# Side chains at the interface of a minibinder and a rice protein

The starting design is an 85-residue, four-helix minibinder. Its target is a protein from rice (Oryza) annotated as "Expressed protein".

Target sequence: MDVTFQMWAGGALLGARKGRSFTAEIGSTSSLQRMKTAVMNQEGFPVQHQRPFFGGVEMQEKGDDTTREYSIVKGSTIDLLIPYRYRGAAADR

Starting binder sequence: MDLNDELQEFFDPKDALKYLKKEIKENGENIDFKELRSKLIKGIKENKKWIKENPKDRKLLLKMYKKAKKYYKKIFKLIDEAIAS

In silico complex, binder last:
Amino acid sequence: MDVTFQMWAGGALLGARKGRSFTAEIGSTSSLQRMKTAVMNQEGFPVQHQRPFFGGVEMQEKGDDTTREYSIVKGSTIDLLIPYRYRGAAADR
Amino acid sequence: MDLNDELQEFFDPKDALKYLKKEIKENGENIDFKELRSKLIKGIKENKKWIKENPKDRKLLLKMYKKAKKYYKKIFKLIDEAIAS
């Protein structure tokens, strides 16, 4: 399924800046680790630097059905928070 | 990367505060505290403006702001004490 990732570059004290978005194909059932790996393979952000949020809540690993557990469907938007140092890579080209 | 940018590498304001304390202890002589204070004040003002201007994203942005706000007094106290010494 196609899922939109809305990027945010931000940190603890100064909040986030909204960045570019991208679409990635994510399995209808997928672990959080597999989703982060797909994002890393496509966009280059290391898995350990990715903090995905859905519905305003940071996603936690729930095993192989994590995307289904969060009710992520085709056309869903995940807010992807990455560290402030990536703010250039998060911006429009 | 300057210290203001380094503080933003943390997702939790508590960890940013801990890092600032460590940097003051280990490298305080090399820190321009007036510049750090000015950049933080400017950044906080800009963040508040950004939240007002982005109602679609306000839930996320306000949540992050409220978490950070709990630590501003402690952070500015450390900076102001360093400037005064």

The binder gathers around a target loop carrying A12, L13 and L14, with binder L7, A16, A68 and I75 surrounding target L13. Helix 1 also reaches target Y84 and R85, while helix 4 and the loop before it rest on the target strands bearing W8, D79 and L81.

All structures and binding outcomes here are computed, not measured. Each mutant is built on and compared with the reference, the best design so far, and substitutions are always in the binder.

## The strand surface and the leucine loop

Should N to L at position 4 and D to M at position 57 be made, recognition of the target is predicted to improve greatly. Binder N4 only grazes target L14, whereas L4 packs against it. Binder M57 gives up the aspartate's salt bridge to target K18, keeps target W8 and adds F53 and D79. Both substitutions plausibly bury more hydrophobic surface, though their shares cannot be separated. This mutant becomes the reference.

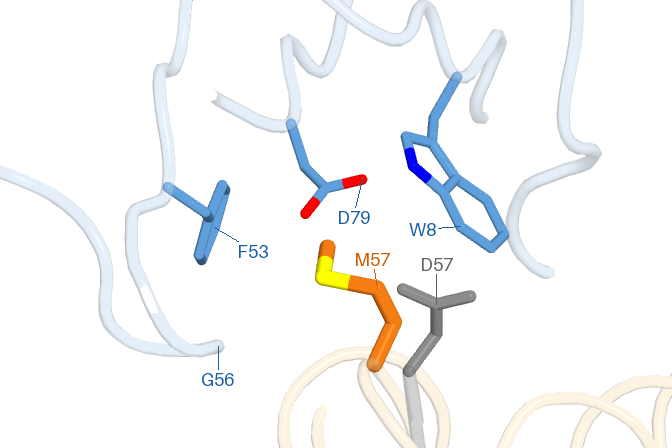
D to M at position 57, with the old binder laid onto the new pose, the old side chain gray, the new one orange, and target W8, F53, G56 and D79 blue. Dashes in these pictures mark polar contacts in a single prediction; the discussion ignores those that don't recur across predictions.

The mutant with F to I at position 11 and A to E at position 16 is predicted to perform worse than the reference. Binder F11 rests on target P83, while I11 merely brushes target A12. Binder E16 keeps the alanine's contact with target L13 and adds a hydrogen bond to its backbone. Burying a charge beside that leucine may cost more than the bond returns, but either substitution could be responsible.

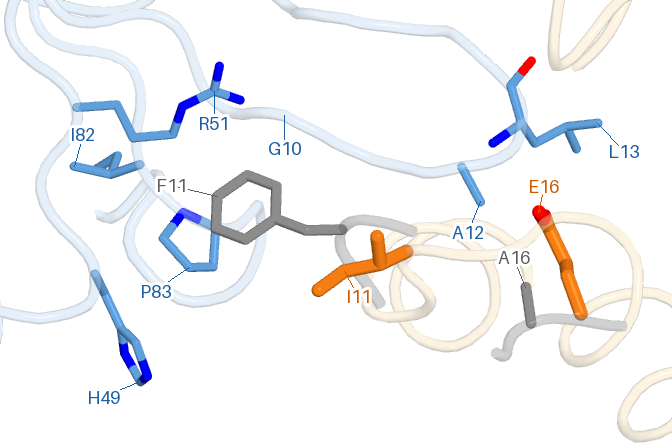
F to I at position 11 and A to E at position 16, with target A12, L13, R51 and P83.

Assuming the binder acquires N to Y at position 47, the complex is expected to be far less stable. Binder N47, in helix 3, lies against target L14. The mutant cannot be placed reliably on the target, so crowding by the large ring is only an inference.

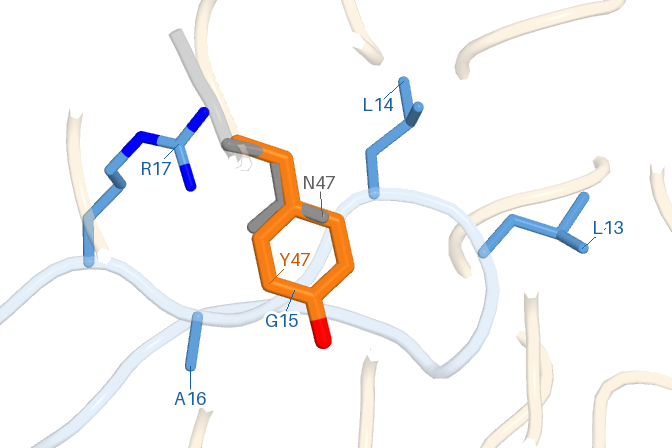
N to Y at position 47, beside target L13 through R17.

With D to E at position 5 and M to G at position 57, predicted binding comes out weaker than for the reference. Binder E5 retains the aspartate's packing on target Y84 and salt bridge to target R87, but loses the hydrogen bond to that tyrosine. Binder G57 forfeits nearly all the methionine's contact with target W8, F53 and D79. Either loss could explain the decline.

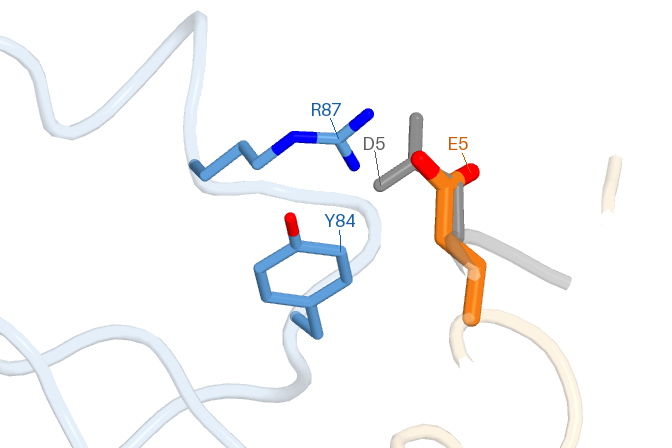
D to E at position 5, with target Y84 and R87.

Should N to F at position 47 be made, recognition is predicted to deteriorate. The ring touches target L13 and G15 as well as L14, but binder L60 loses target L81 and binder L61 loses target W8. Both aromatics fare poorly here, which suggests that bulk at this position unseats the binder.

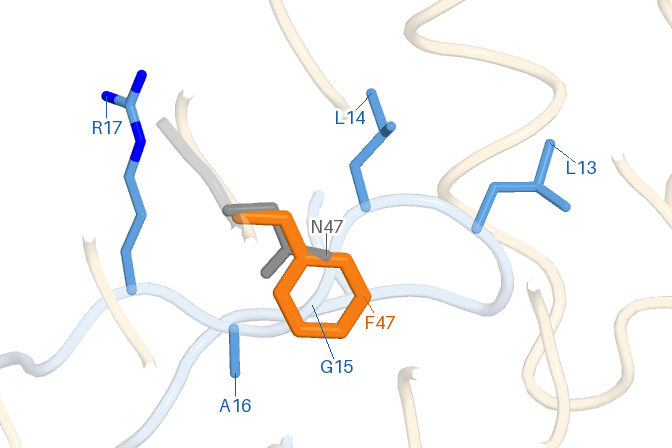
N to F at position 47, beside target L13 through R17.

## Helix 1 and the binder's loops

The mutant with D to K at position 5 is predicted to perform worse than the reference. Binder D5 engages target Y84 and R87, whereas lysine finds no lasting partner. A positive charge probably suits the neighboring arginine poorly.

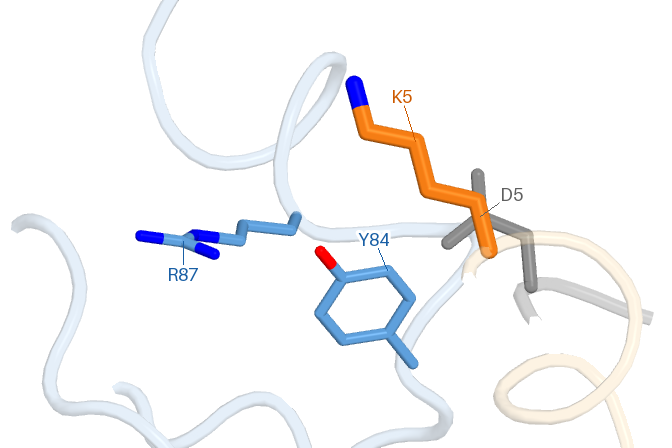
D to K at position 5, with target Y84 and R87.

Assuming the binder acquires P to L at position 13, W to L at position 50 and M to Y at position 57, the modelled complex is less stable. Binder L13 reaches target L13 in addition to A12, and binder position 50 trades target K18 for W8. Binder Y57 keeps target W8 and D79 but misses F53, perhaps because a rigid ring adapts less readily than methionine. Binder Q8 also loses its hold on target L13, so no single cause stands out.

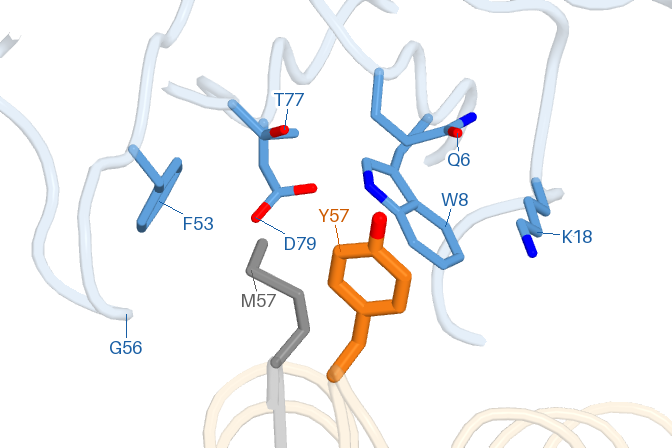
M to Y at position 57, with target W8, K18, F53 and D79.

With F to P at position 11, G to I at position 43 and I to K at position 75, computed binding comes out far weaker. In the reference, binder F11 meets target P83, binder G43 skims target L14 and binder I75 covers target L13. No dependable arrangement emerges for the mutant. Charge in the hydrophobic pocket, crowding at position 43 and a loop constrained by proline are all possible causes.

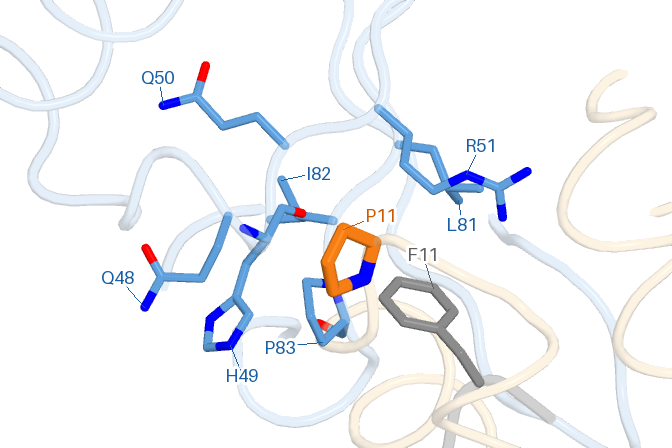
F to P at position 11, laid onto the earlier design's pose, with target R51, L81, I82 and P83.

Should Q to W at position 8 and G to W at position 43 be made, recognition is expected to deteriorate sharply. Binder Q8 hydrogen-bonds to the backbone of target L13 and L14, and binder G43 sits near the same loop. The mutant's placement is uncertain, but the indoles could break those bonds or obstruct the loop.

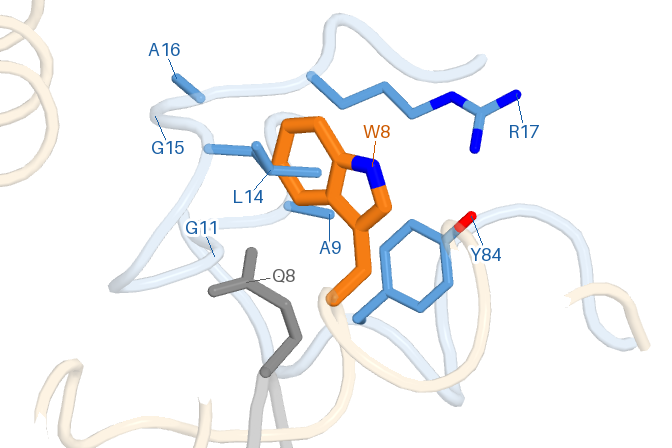
Q to W at position 8, with target G11, L14, R17 and Y84.

The mutant with F to E at position 11 is predicted to perform far better and becomes the reference. Packing on target P83 disappears, binder E11 hardly meets target A12, and binder Q8 gains a hydrogen bond to that alanine's backbone. These contacts do not fully explain so large a gain. The earlier isoleucine mutant also lacks the ring, so glutamate's charge or polarity may matter, although that mutant's second substitution clouds the comparison.

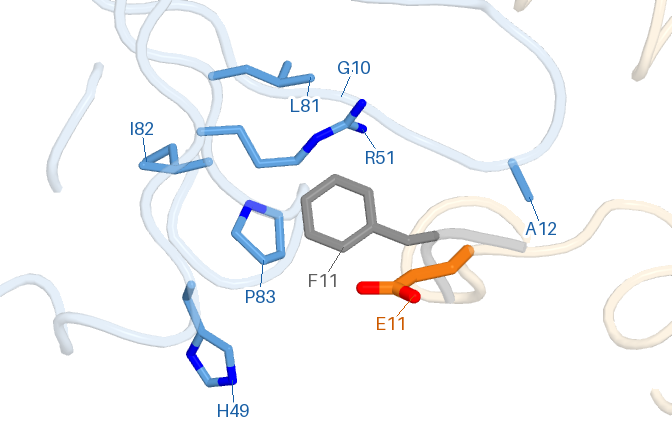
F to E at position 11, with target A12, H49, R51 and P83.

Assuming the binder acquires F to V at position 10, K to N at position 56 and M to K at position 57, the complex is expected to be far less stable. Binder position 10 loses its backbone hydrogen bond with target A12, and position 56 its salt bridge to target D79. Binder K57 takes over that bridge but lets go of target F53, while binder N54 parts from target W8 and K18. The relocated ion pair apparently cannot offset these combined losses.

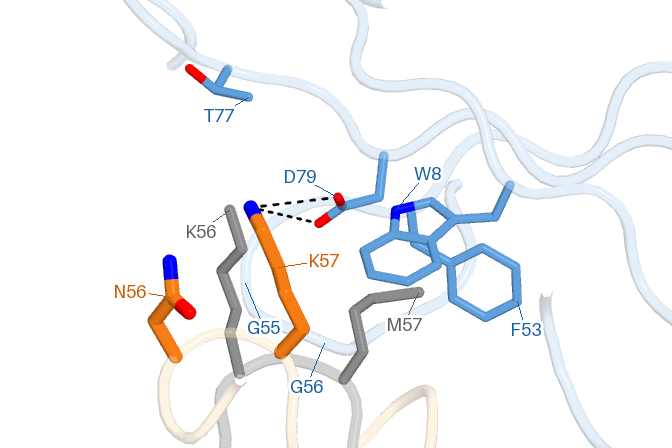
M to K at position 57 and K to N at position 56, with target W8, F53, G55 and D79.

## Around the target's arginines and Y84

With Q to E at position 8, E to M at position 9 and W to T at position 50, predicted binding comes out stronger. Binder E8 preserves the glutamine's bonds to the target loop and adds a salt bridge to target R17. Binder M9 gives up a bridge to target R87 but lies along Y84 as well as R85, a reasonable setting for a flexible nonpolar chain. Binder T50 touches target W8 in place of R17 and K18. All three substitutions pass into the reference.

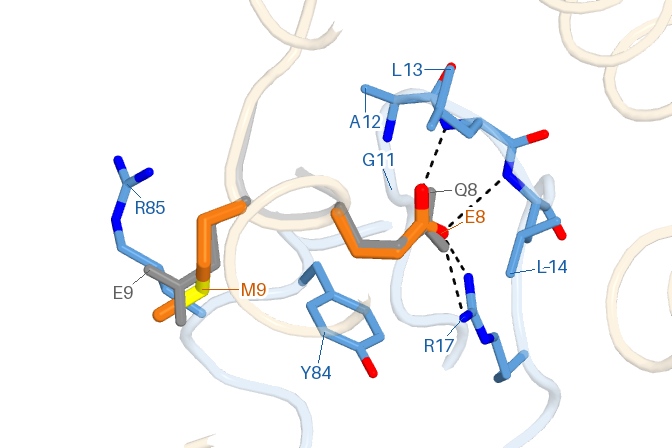
Q to E at position 8 and E to M at position 9, with target G11 through L14, R17, Y84 and R85.

Should D to W at position 5, G to V at position 43 and K to Y at position 56 be made, recognition is predicted to deteriorate greatly. Binder W5 touches target Y84 and R87 without the aspartate's polar bonds, and binder Y56 loses the bridge to target D79. Binder V43 presses on target L14 and R17, while binder E8 loses its hydrogen bonds to target A12. Together, the bulky groups seem a poor exchange for specific polar contacts.

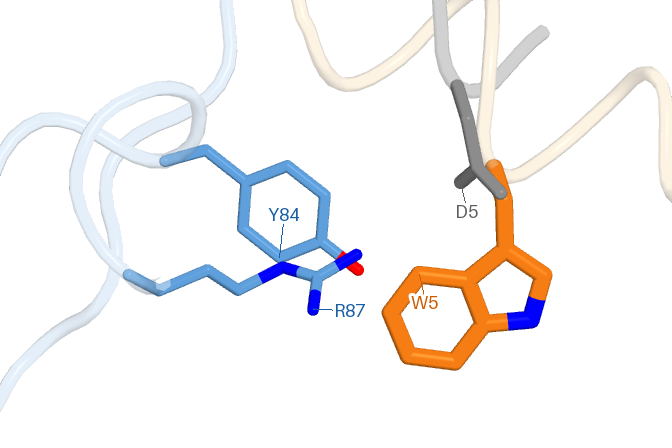
D to W at position 5, with target Y84 and R87.

The mutant with E to Q at position 8 is predicted to perform on par with the reference, which stays. The bridge to target R17 goes, but hydrogen bonds to the backbone of target A12, L13 and L14 remain. The earlier three-substitution gain therefore probably comes from position 9, position 50 or both.

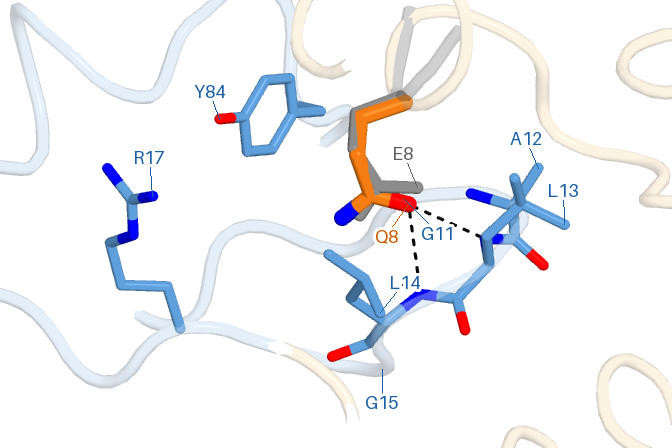
E to Q at position 8, with target G11 through G15, R17 and Y84.

Assuming the binder acquires E to N at position 8 and K to S at position 56, the modelled complex is about as stable as before. The shorter binder N8 still bonds to the target loop's backbone, and binder S56 only skirts target G55 and G56. The bridges to target R17 and D79 both vanish, suggesting that they contribute little. Neither substitution is kept.

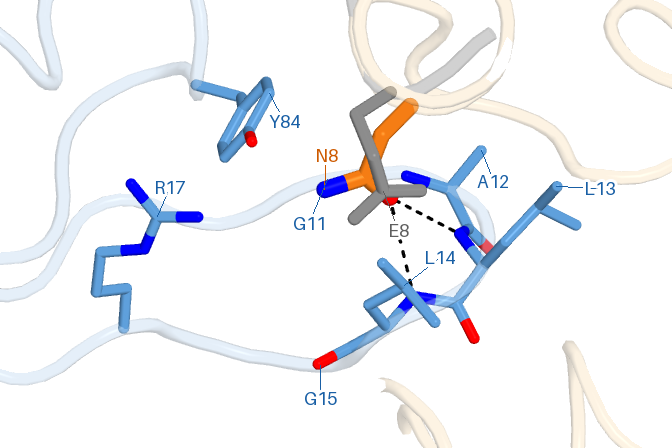
E to N at position 8, with target G11 through G15, R17 and Y84.

With D to R at position 12, predicted binding comes out about equal, and the reference stands. Either side chain makes only glancing contact with target A12, which probably explains why reversing the charge matters so little.

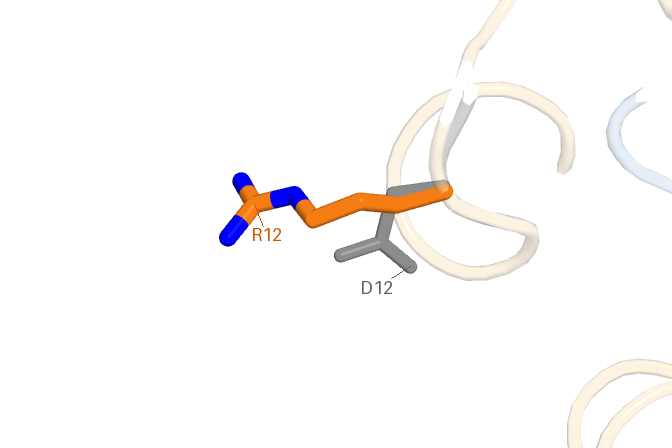
D to R at position 12, with no target residue close enough to be drawn.

## The interface as a whole

The best design carries L4, E8, M9, E11, T50 and M57, and is predicted to bind far better than the start, with a confidently modelled interface.

Final binder sequence: MDLLDELEMFEDPKDALKYLKKEIKENGENIDFKELRSKLIKGIKENKKTIKENPKMRKLLLKMYKKAKKYYKKIFKLIDEAIAS

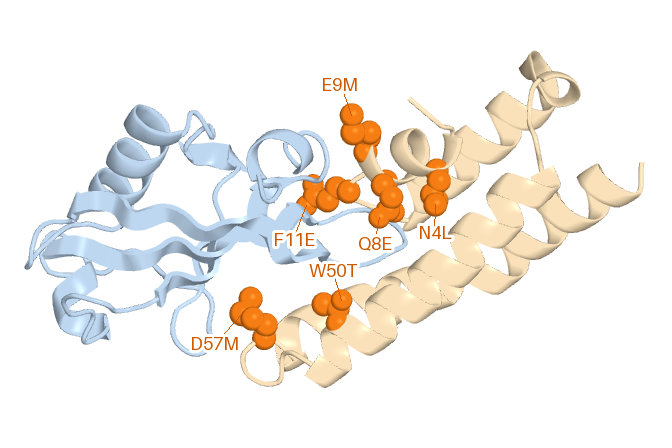
The final complex, with the target pale blue, the binder pale orange and side chains that differ from the start as orange spheres.

The predictions favor a binder that encloses target L13 with nonpolar residues at positions 7, 16, 68 and 75, and hydrogen-bonds to that loop's backbone through E, Q or N at position 8. They favor glutamate over phenylalanine at position 11, and aspartate at position 5, facing target Y84 and R87. On evidence from combined substitutions, they also favor leucine at position 4 against target L14, methionine at position 57 across target W8 and F53, and binder M9 together with T50.

They disfavor aromatics at position 47 and lysine at position 5. Less directly, they argue against enlarging binder G43 or putting charge at positions 16 and 75. Salt bridges from positions 8 and 56 appear optional, and position 12 tolerates either charge.